# Nanobody designs against a winged helix-turn-helix protein

The target was a winged helix-turn-helix domain-containing protein from Pseudonocardiaceae.

Target sequence: MTHTVRVHDRPVPLTRKEFELLTLLACHPGDVVGRRQILRQVWDDDDLTRSRTIDTHVNSLRRKLGSSDWVVTVRGVGFRLAEI

Starting nanobody, numbered sequentially along the chain: QVQLQESGGGLVQAGGSLRLSCAASGSIFRIISMGWYRQAPGKEREFVATIIRSGLAIYADSVKGRFTISRDNAKNTVYLQMNSLKPEDTAVYYCAVAARDGGDSGRGRRYWGQGTQVTVSS

A model of the two together, with the target as the first chain:
Amino acid sequence: MTHTVRVHDRPVPLTRKEFELLTLLACHPGDVVGRRQILRQVWDDDDLTRSRTIDTHVNSLRRKLGSSDWVVTVRGVGFRLAEI
Amino acid sequence: QVQLQESGGGLVQAGGSLRLSCAASGSIFRIISMGWYRQAPGKEREFVATIIRSGLAIYADSVKGRFTISRDNAKNTVYLQMNSLKPEDTAVYYCAVAARDGGDSGRGRRYWGQGTQVTVSS
Repeated sequence: MTHTVRVHDRPVPLTRKEFELLTLLACHPGDVVGRRQILRQVWDDDDLTRSRTIDTHVNSLRRKLGSSDWVVTVRGVGFRLAEI
Repeated sequence: QVQLQESGGGLVQAGGSLRLSCAASGSIFRIISMGWYRQAPGKEREFVATIIRSGLAIYADSVKGRFTISRDNAKNTVYLQMNSLKPEDTAVYYCAVAARDGGDSGRGRRYWGQGTQVTVSS
């Protein structure tokens, strides 16, 4: 079963982890969600040695959503959804 | 302060449709996102759908293909078109809006509506 979001009314299929990551960010609009919180809530893990997994999924999200502007990296801290 | 006014809930037979509306008003500097959550009796509140300013819509897996979220930016209003309703969709539906209400210096705040009952009979 694919998890689908829509960009300008077009469906975009996501993996389960991509969808959970995007939904977590969408639940904290305007706020930076830290890498430890992301690992804990999406991967049930708080070991920062695994945080490269987040970057892989963010890159995949950006590619699938069609723009790097949807997910903002806050260096050294985490990620947030764009406000524009 | 931001005020939310929900409407459109009710009783409908399985397979039917409803359209929920939520209008945001008050001291709004910028709306970040508008969306819907629901809470069935004895369950935790769960995500349904959200729409972000640039046309990105995110749906829970349980409603994909059946629900459509849209917004009217001129009216600061979000809509949830609910088609092919099932008894499992029975819940109180809450509008959720993330907005800045005090200029650029503040964090976004989340505002919740009072909730509107949706009941789907078999």

All structures and binding effects here were computed, not measured, and may be mistaken.

## Design 1: I52F/I58P

The predicted effect of I52F/I58P on binding, judged against the starting nanobody, was a reduction. Neither sequence settled into a credible complex, so contacts could not explain the result of these two CDR2 replacements. The starting nanobody remained the running best.

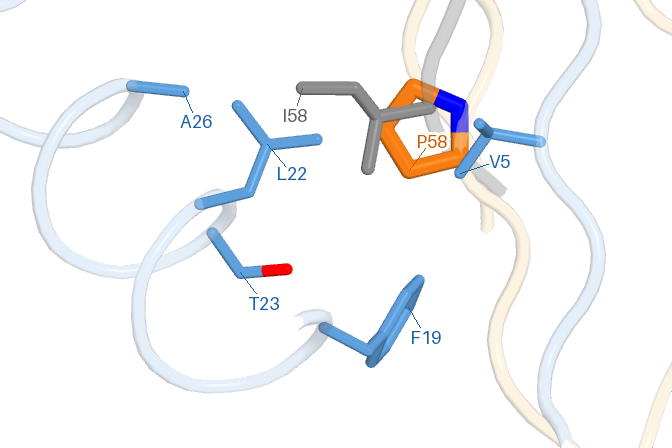
I58P near target Val5, Phe19 and Leu22, with the old side chain gray, the new one orange and target residues blue. Dashes in these pictures mark polar contacts in a single prediction; the discussion ignores those that don't recur across predictions.

## Design 2: A57L/G108A

Introduced into the starting nanobody, A57L/G108A was a predicted improvement for binding. A well-defined complex now appeared. In CDR2, Leu57 formed a backbone-to-backbone hydrogen bond with Arg6 on a target strand, while Ala108 in CDR3 rested against target Gly30. Leucine suits an extended backbone, which may have helped the strand pairing, but the two contributions could not be separated. This design became the running best.

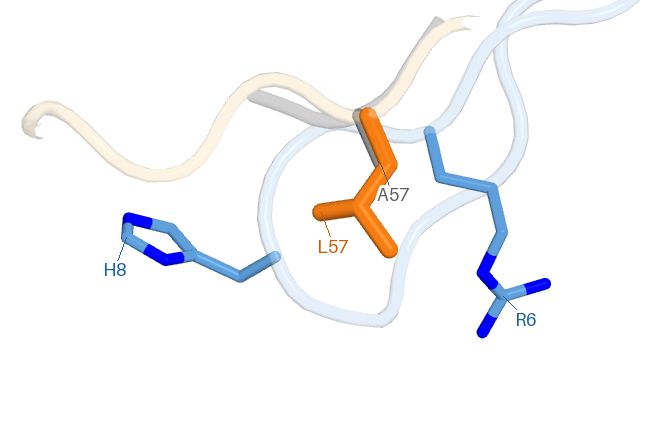
A57L beside target Arg6 and His8.

## Design 3: L56F

The L56F variant was expected to bind more weakly than the running best. Leu56 in CDR2 had nestled among target Val5, Leu22 and Trp70, and with phenylalanine the model could no longer place the binder reliably. Both side chains are hydrophobic, so the patch probably selected for size and shape as well. Leucine was kept.

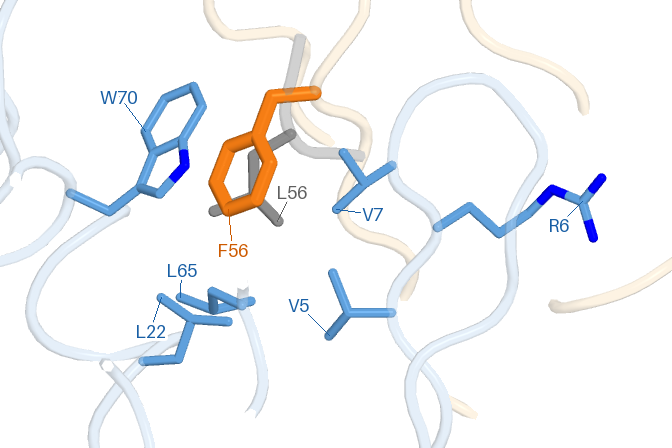
L56F among target Val5, Leu22 and Trp70.

## Design 4: L56E/L57I

Variant L56E/L57I behaved in the model as a severely compromised binder. The complex became uncertain, leaving no dependable counterpart to Leu56's hydrophobic contacts or Leu57's backbone bond with target Arg6. Burying a glutamate among nonpolar groups is costly and was a plausible cause, although the isoleucine may have contributed. Both replacements were dropped.

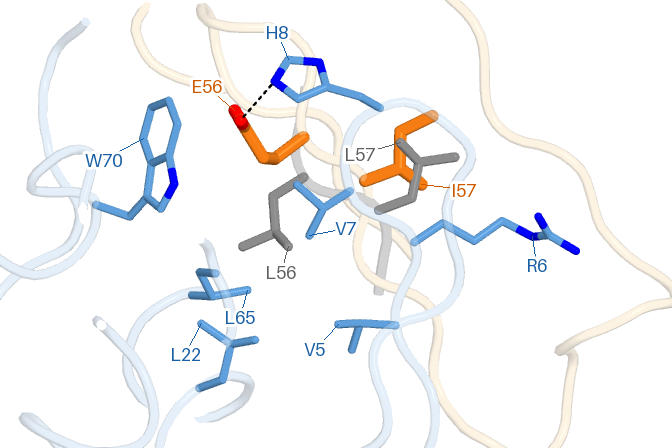
L56E/L57I near target Val5, Arg6, Leu22 and Trp70.

## Design 5: I52Y

The computed effect of I52Y on binding, relative to the running best, was about neutral. Ile52 in CDR2 had touched target Leu81. Tyrosine kept that contact, reached target Ala26 and hydrogen-bonded to its backbone. Binder Ser54 gained hydrogen bonds with target His8 and Ile84, and binder Tyr59 paired with the backbone of target Thr4. However, binder Leu56 and Ile58 both lost hold of target Val5. The polar gains seemed to offset the lost packing, and the running best stood.

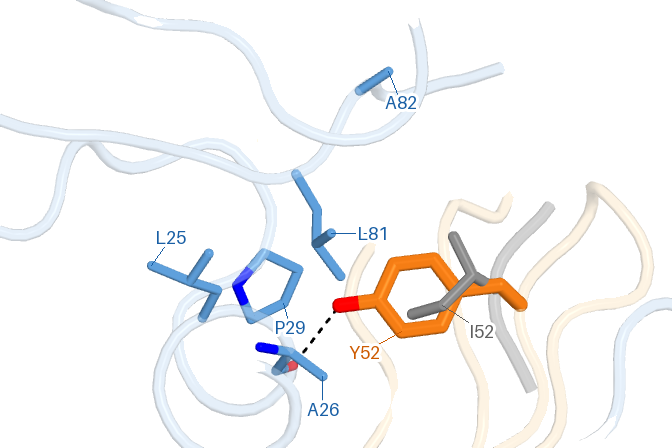
I52Y beside target Ala26 and Leu81.

## Design 6: R53K/R100G

Placed in the running best, R53K/R100G was a modelled setback for binding. Arg53 in CDR2 had only grazed target Glu83 and Ile84, whereas Arg100 in CDR3 had formed a salt bridge with Glu83. The variant had no reliable binding geometry. Glycine cannot supply that charge pair, making it the likelier culprit, though it was never tested alone. Both arginines stayed.

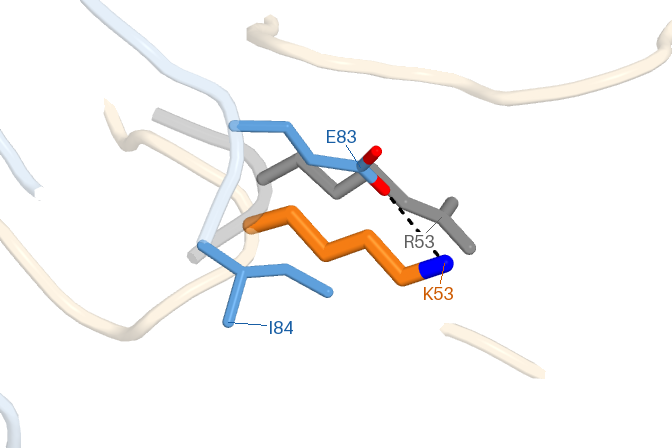
R53K near target Glu83 and Ile84.

## Design 7: I32H/I52F

The model suggested that I32H/I52F would bind less tightly than the running best. Ile32 in CDR1 had lain against target Glu83, and Ile52 against target Leu81. With rings at both positions, no convincing complex emerged. Since tyrosine had been tolerated at 52, bulk there seemed an incomplete explanation, and the more polar histidine may have fitted poorly. The pair was discarded.

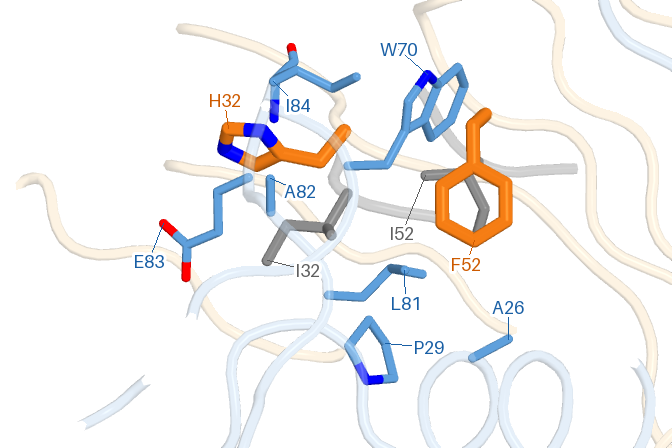
I32H/I52F near target Pro29, Leu81 and Glu83.

## Design 8: T50I/D101S

Variant T50I/D101S was predicted to be an improved binder. Thr50 in CDR2 had only brushed Ala26 on a target helix, while isoleucine made full contact, offering a larger nonpolar surface to that methyl group. Binder Phe47 also gained contact with target Cys27, and the backbone of binder Ser54 bonded to target His8. Position 101 in CDR3 had no lasting target contact before or after, though an indirect contribution remained possible. Both replacements entered the running best.

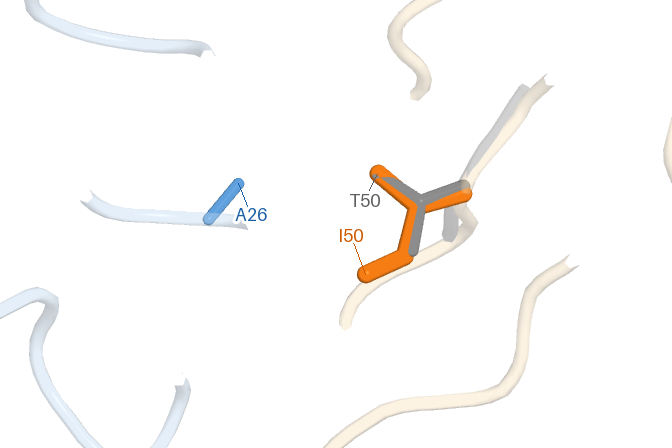
T50I beside target Ala26.

## Design 9: S54Y/R107Y

Judged against the running best, S54Y/R107Y reduced predicted binding. Tyr54 in CDR2 retained serine's backbone bond to target His8 but exchanged contact with target Trp70 for Ile84. In CDR3, Arg107 had formed a salt bridge with target Asp31, and the uncharged tyrosine found no consistent partner. Either loss could have mattered, and neither replacement was kept.

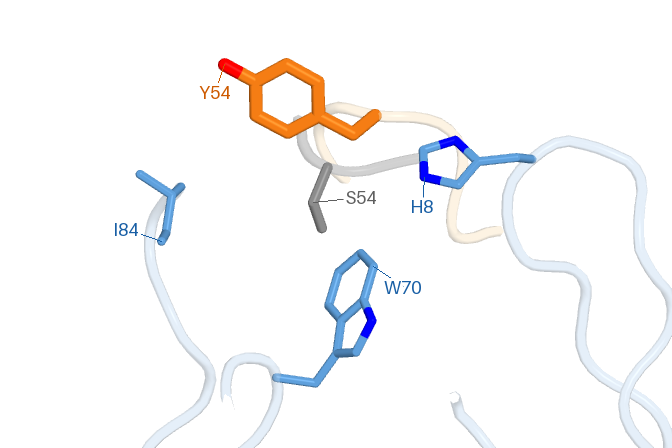
S54Y among target His8, Trp70 and Ile84.

## Design 10: L56F/L57K

In this binder, L56F/L57K was a computed setback for binding. The well-defined arrangement, with Leu56 in its hydrophobic patch and Leu57 paired with target Arg6, gave way to an uncertain one. L56F had already done this alone in an earlier background, so it may have sufficed here. Any added repulsion between the lysine and Arg6 remained conjecture. The running best was unchanged.

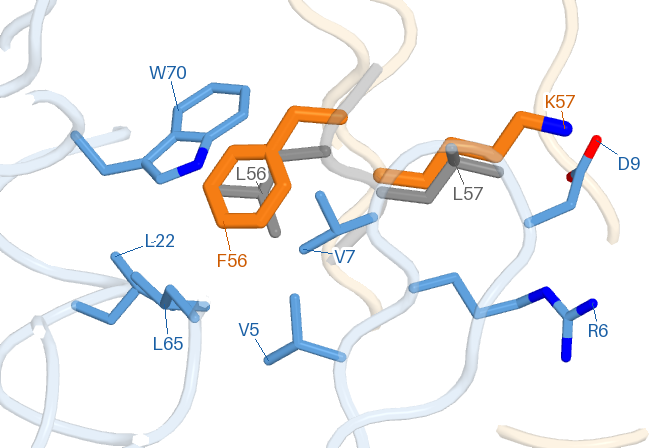
L56F/L57K near target Val5, Arg6, Leu22 and Trp70.

## Design 11: S54I/G55V

The S54I/G55V variant was expected to bind about as tightly as the running best. Ile54 gave up serine's contacts with target His8 and Trp70. Val55 kept glycine's backbone bond with His8 and added side-chain contact with both residues. Binder Arg53 also reached Trp70, and binder Tyr59 engaged target Thr4. Against this, binder Ile50 left target Ala26, and binder Leu56 left target Val5 and Leu22. CDR2 appeared to have traded one set of contacts for another, and the pair was not adopted.

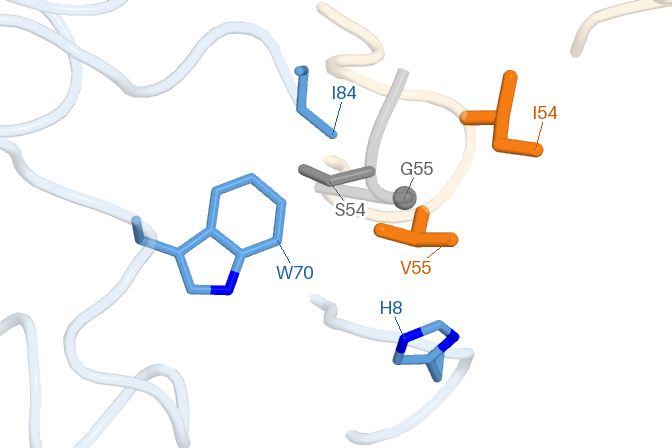
S54I/G55V beside target His8 and Trp70.

## Design 12: L57E/I58V

Variant L57E/I58V behaved computationally as a compromised binder. Glu57 preserved the backbone bond with target Arg6 and added packing and a salt bridge to it. Val58 still touched target Val5, Phe19 and Leu22, as isoleucine had. Binder Ser33 and Lys64 even gained contacts with target Pro29 and Thr2, respectively. The contacts therefore did not explain the decline. Perhaps the shorter valine filled its site less well, or the salt bridge repaid too little of the cost of shedding water. Both replacements were dropped.

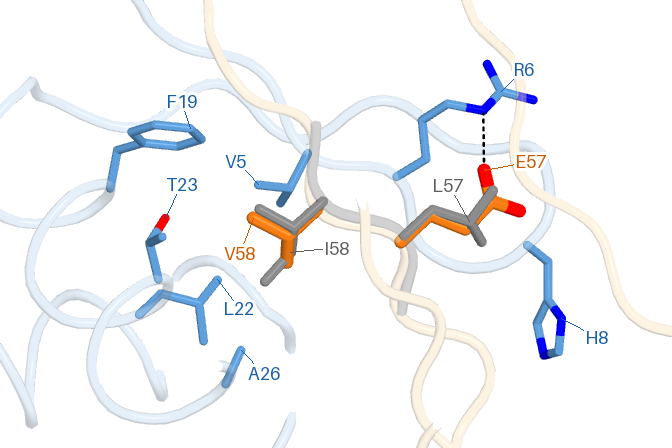
L57E/I58V near target Val5, Arg6, Phe19 and Leu22.

## Design 13: G55F

The modelled effect of G55F on binding was a reduction from the running best. Phenylalanine kept the backbone bond with target His8 and lay against target Val7, His8 and Trp70. But binder Ser54 lost its hold on His8 and Trp70, and binder Ile50 lost target Ala26. As in the design containing Val55, new contacts here came with losses nearby, and the larger ring may have displaced its neighbours at greater cost. Glycine was retained.

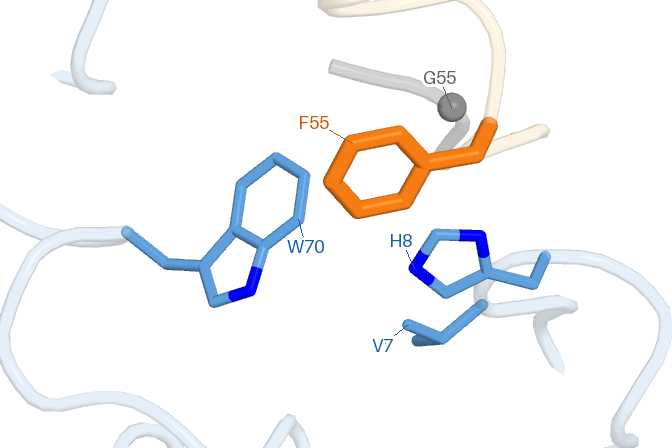
G55F among target Val7, His8 and Trp70.

## Design 14: L57F/I58S

Introduced into the running best, L57F/I58S was a large predicted setback for binding. Leu57 had paired with target Arg6, and Ile58 had spanned target Val5, Phe19 and Leu22. The variant could not be positioned with confidence. A small, polar serine would leave that hydrophobic surface poorly covered, although the phenylalanine's share was unknown. Neither replacement was carried forward.

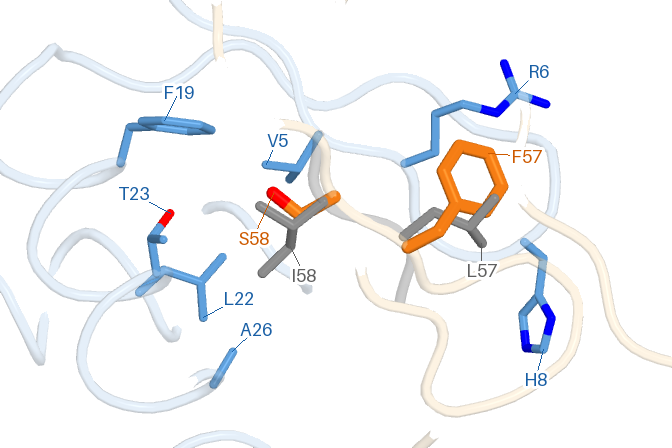
L57F/I58S laid onto the earlier design's pose, near target Val5, Arg6, Phe19 and Leu22.

## Design 15: I52L/L56Y

The I52L/L56Y variant was predicted to bind far more weakly than the running best. Ile52 had contacted target Leu81, and Leu56 had sat among target Val5, Leu22 and Trp70, but the variant yielded no trustworthy complex. Tyrosine would bring both a ring and a hydroxyl into a nonpolar site where phenylalanine had already fared poorly. The pair was set aside.

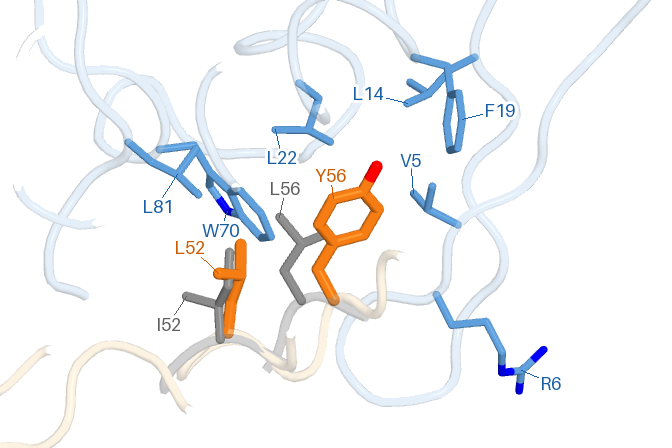
I52L/L56Y near target Val5, Leu22, Trp70 and Leu81.

## Design 16: I52L

Variant I52L behaved in the model as an improved binder. Where isoleucine had pressed against target Leu81, leucine only skimmed Leu81 and Ala26, while binder Leu57 gained packing against target Arg6. The local contacts did not clearly explain the gain, though moving the side-chain branch outward may have let CDR2 settle better. The result also implicated L56Y in the preceding decline. This design became the running best.

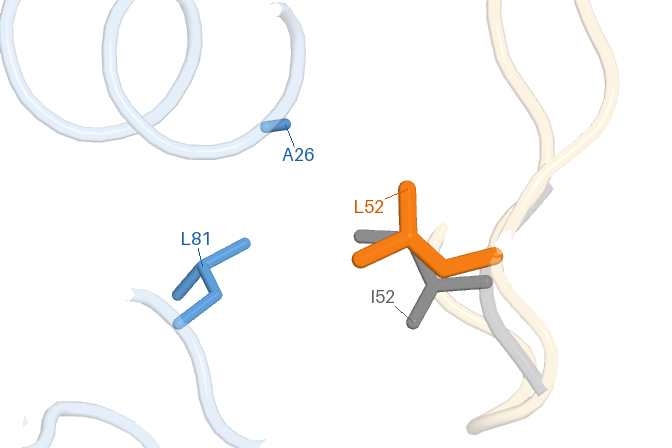
I52L beside target Ala26 and Leu81.

## Design 17: L56P/A108K

The predicted effect of L56P/A108K on binding, judged against the running best, was a large reduction. Leu56 had still occupied its hydrophobic patch, while Ala108 had only lightly touched target Gly30 and Glu83. The variant lacked a dependable complex. Proline would remove leucine's reach and constrain the backbone between two residues that hydrogen-bonded to the target. That seemed the likelier cause, but the lysine was not tested separately. Both were rejected.

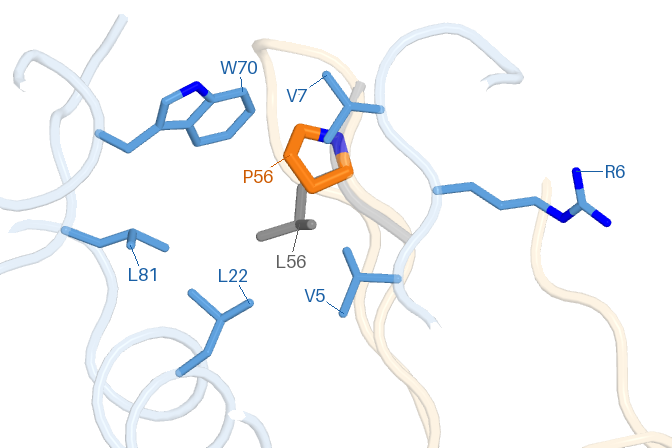
L56P among target Val5, Leu22 and Trp70.

## Design 18: I32L/S33G

Introduced into this binder, I32L/S33G was a large computed improvement for binding. Leu32 kept isoleucine's contact with target Glu83 and also reached Pro29 in a target loop. Ser33 had scarcely met Pro29, and glycine made no persistent contact, but binder Leu52 now rested on that proline too. Removing the serine side chain may have made room for both leucines to close around the nonpolar ring. The two replacements entered the running best together, their separate effects unknown.

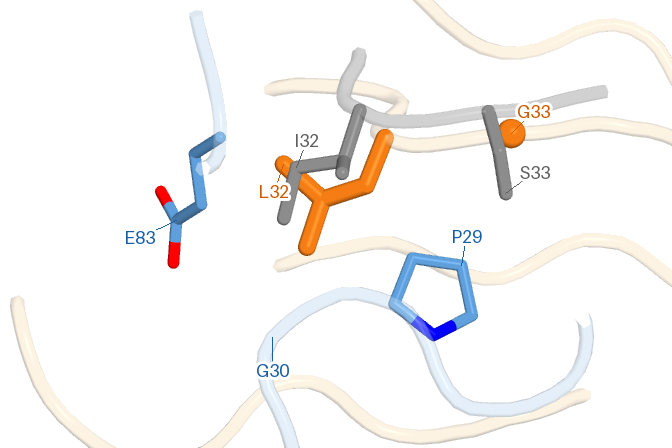
I32L/S33G near target Pro29, Gly30 and Glu83.

## Design 19: L32F/L52I

The L32F/L52I variant was expected to bind much more weakly than the running best. Phe32 retained target Glu83 but lost Pro29. Ile52 kept leucine's contacts with target Ala26 and Pro29 and added Leu81, while binder Leu57 lost its packing against target Arg6. Reversing the favorable I52L replacement probably contributed, and the ring at 32 may have fitted Pro29 poorly. Neither was kept.

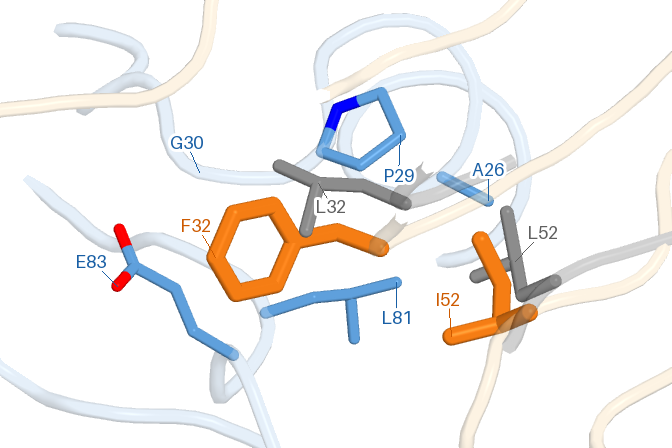
L32F/L52I near target Ala26, Pro29, Leu81 and Glu83.

## What the predictions favored

Design 18 was the best overall, with far better predicted binding than the start and a confidently modelled interface. It carried I32L/S33G/T50I/I52L/A57L/D101S/G108A.

Final sequence: QVQLQESGGGLVQAGGSLRLSCAASGSIFRILGMGWYRQAPGKEREFVAIILRSGLLIYADSVKGRFTISRDNAKNTVYLQMNSLKPEDTAVYYCAVAARSGGDSGRARRYWGQGTQVTVSS

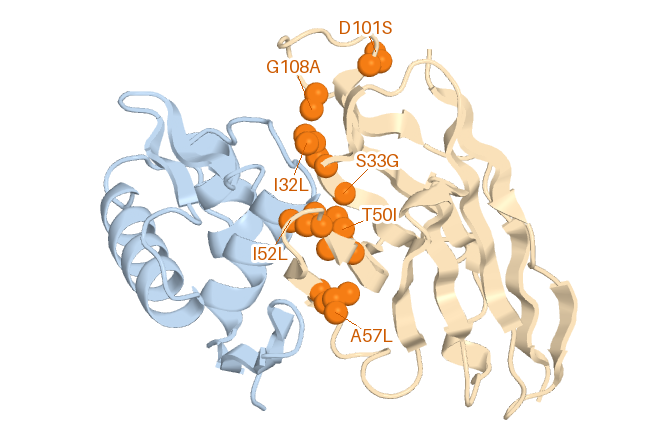
The final complex, with the target pale blue, the binder pale orange and side chains differing from the start as orange spheres.

The predictions favored a CDR2 running along the target's N-terminal strand, with backbone bonds from binder Ser54 and Gly55 to target His8 and from binder Leu57 to target Arg6. Aliphatic side chains anchored it: Leu56 against target Val5, Leu22 and Trp70, and Ile58 against target Val5, Phe19, Leu22 and Thr23.

A second nonpolar group covered the end of the target helix and the following loop. Binder Ile50 and Leu52 met Ala26, framework Tyr37 and Phe47 met Cys27, and binder Leu32, Leu52 and Ala98 surrounded Pro29, with glycine at binder position 33. Polar contacts completed the interface. Binder Arg100 formed a salt bridge with target Glu83, and binder Asp61, Lys64 and Arg110 hydrogen-bonded to target His3, Thr4 and Cys27, respectively.

The predictions argued against aromatic, charged or proline residues at binder position 56, phenylalanine at 55, smaller residues at 58, rings at 32, and removing Arg100 or Arg107, although most of these were tested only in pairs. Overall, they favored well-fitting aliphatic side chains that preserved the backbone pairing over added bulk or extra contacts alone.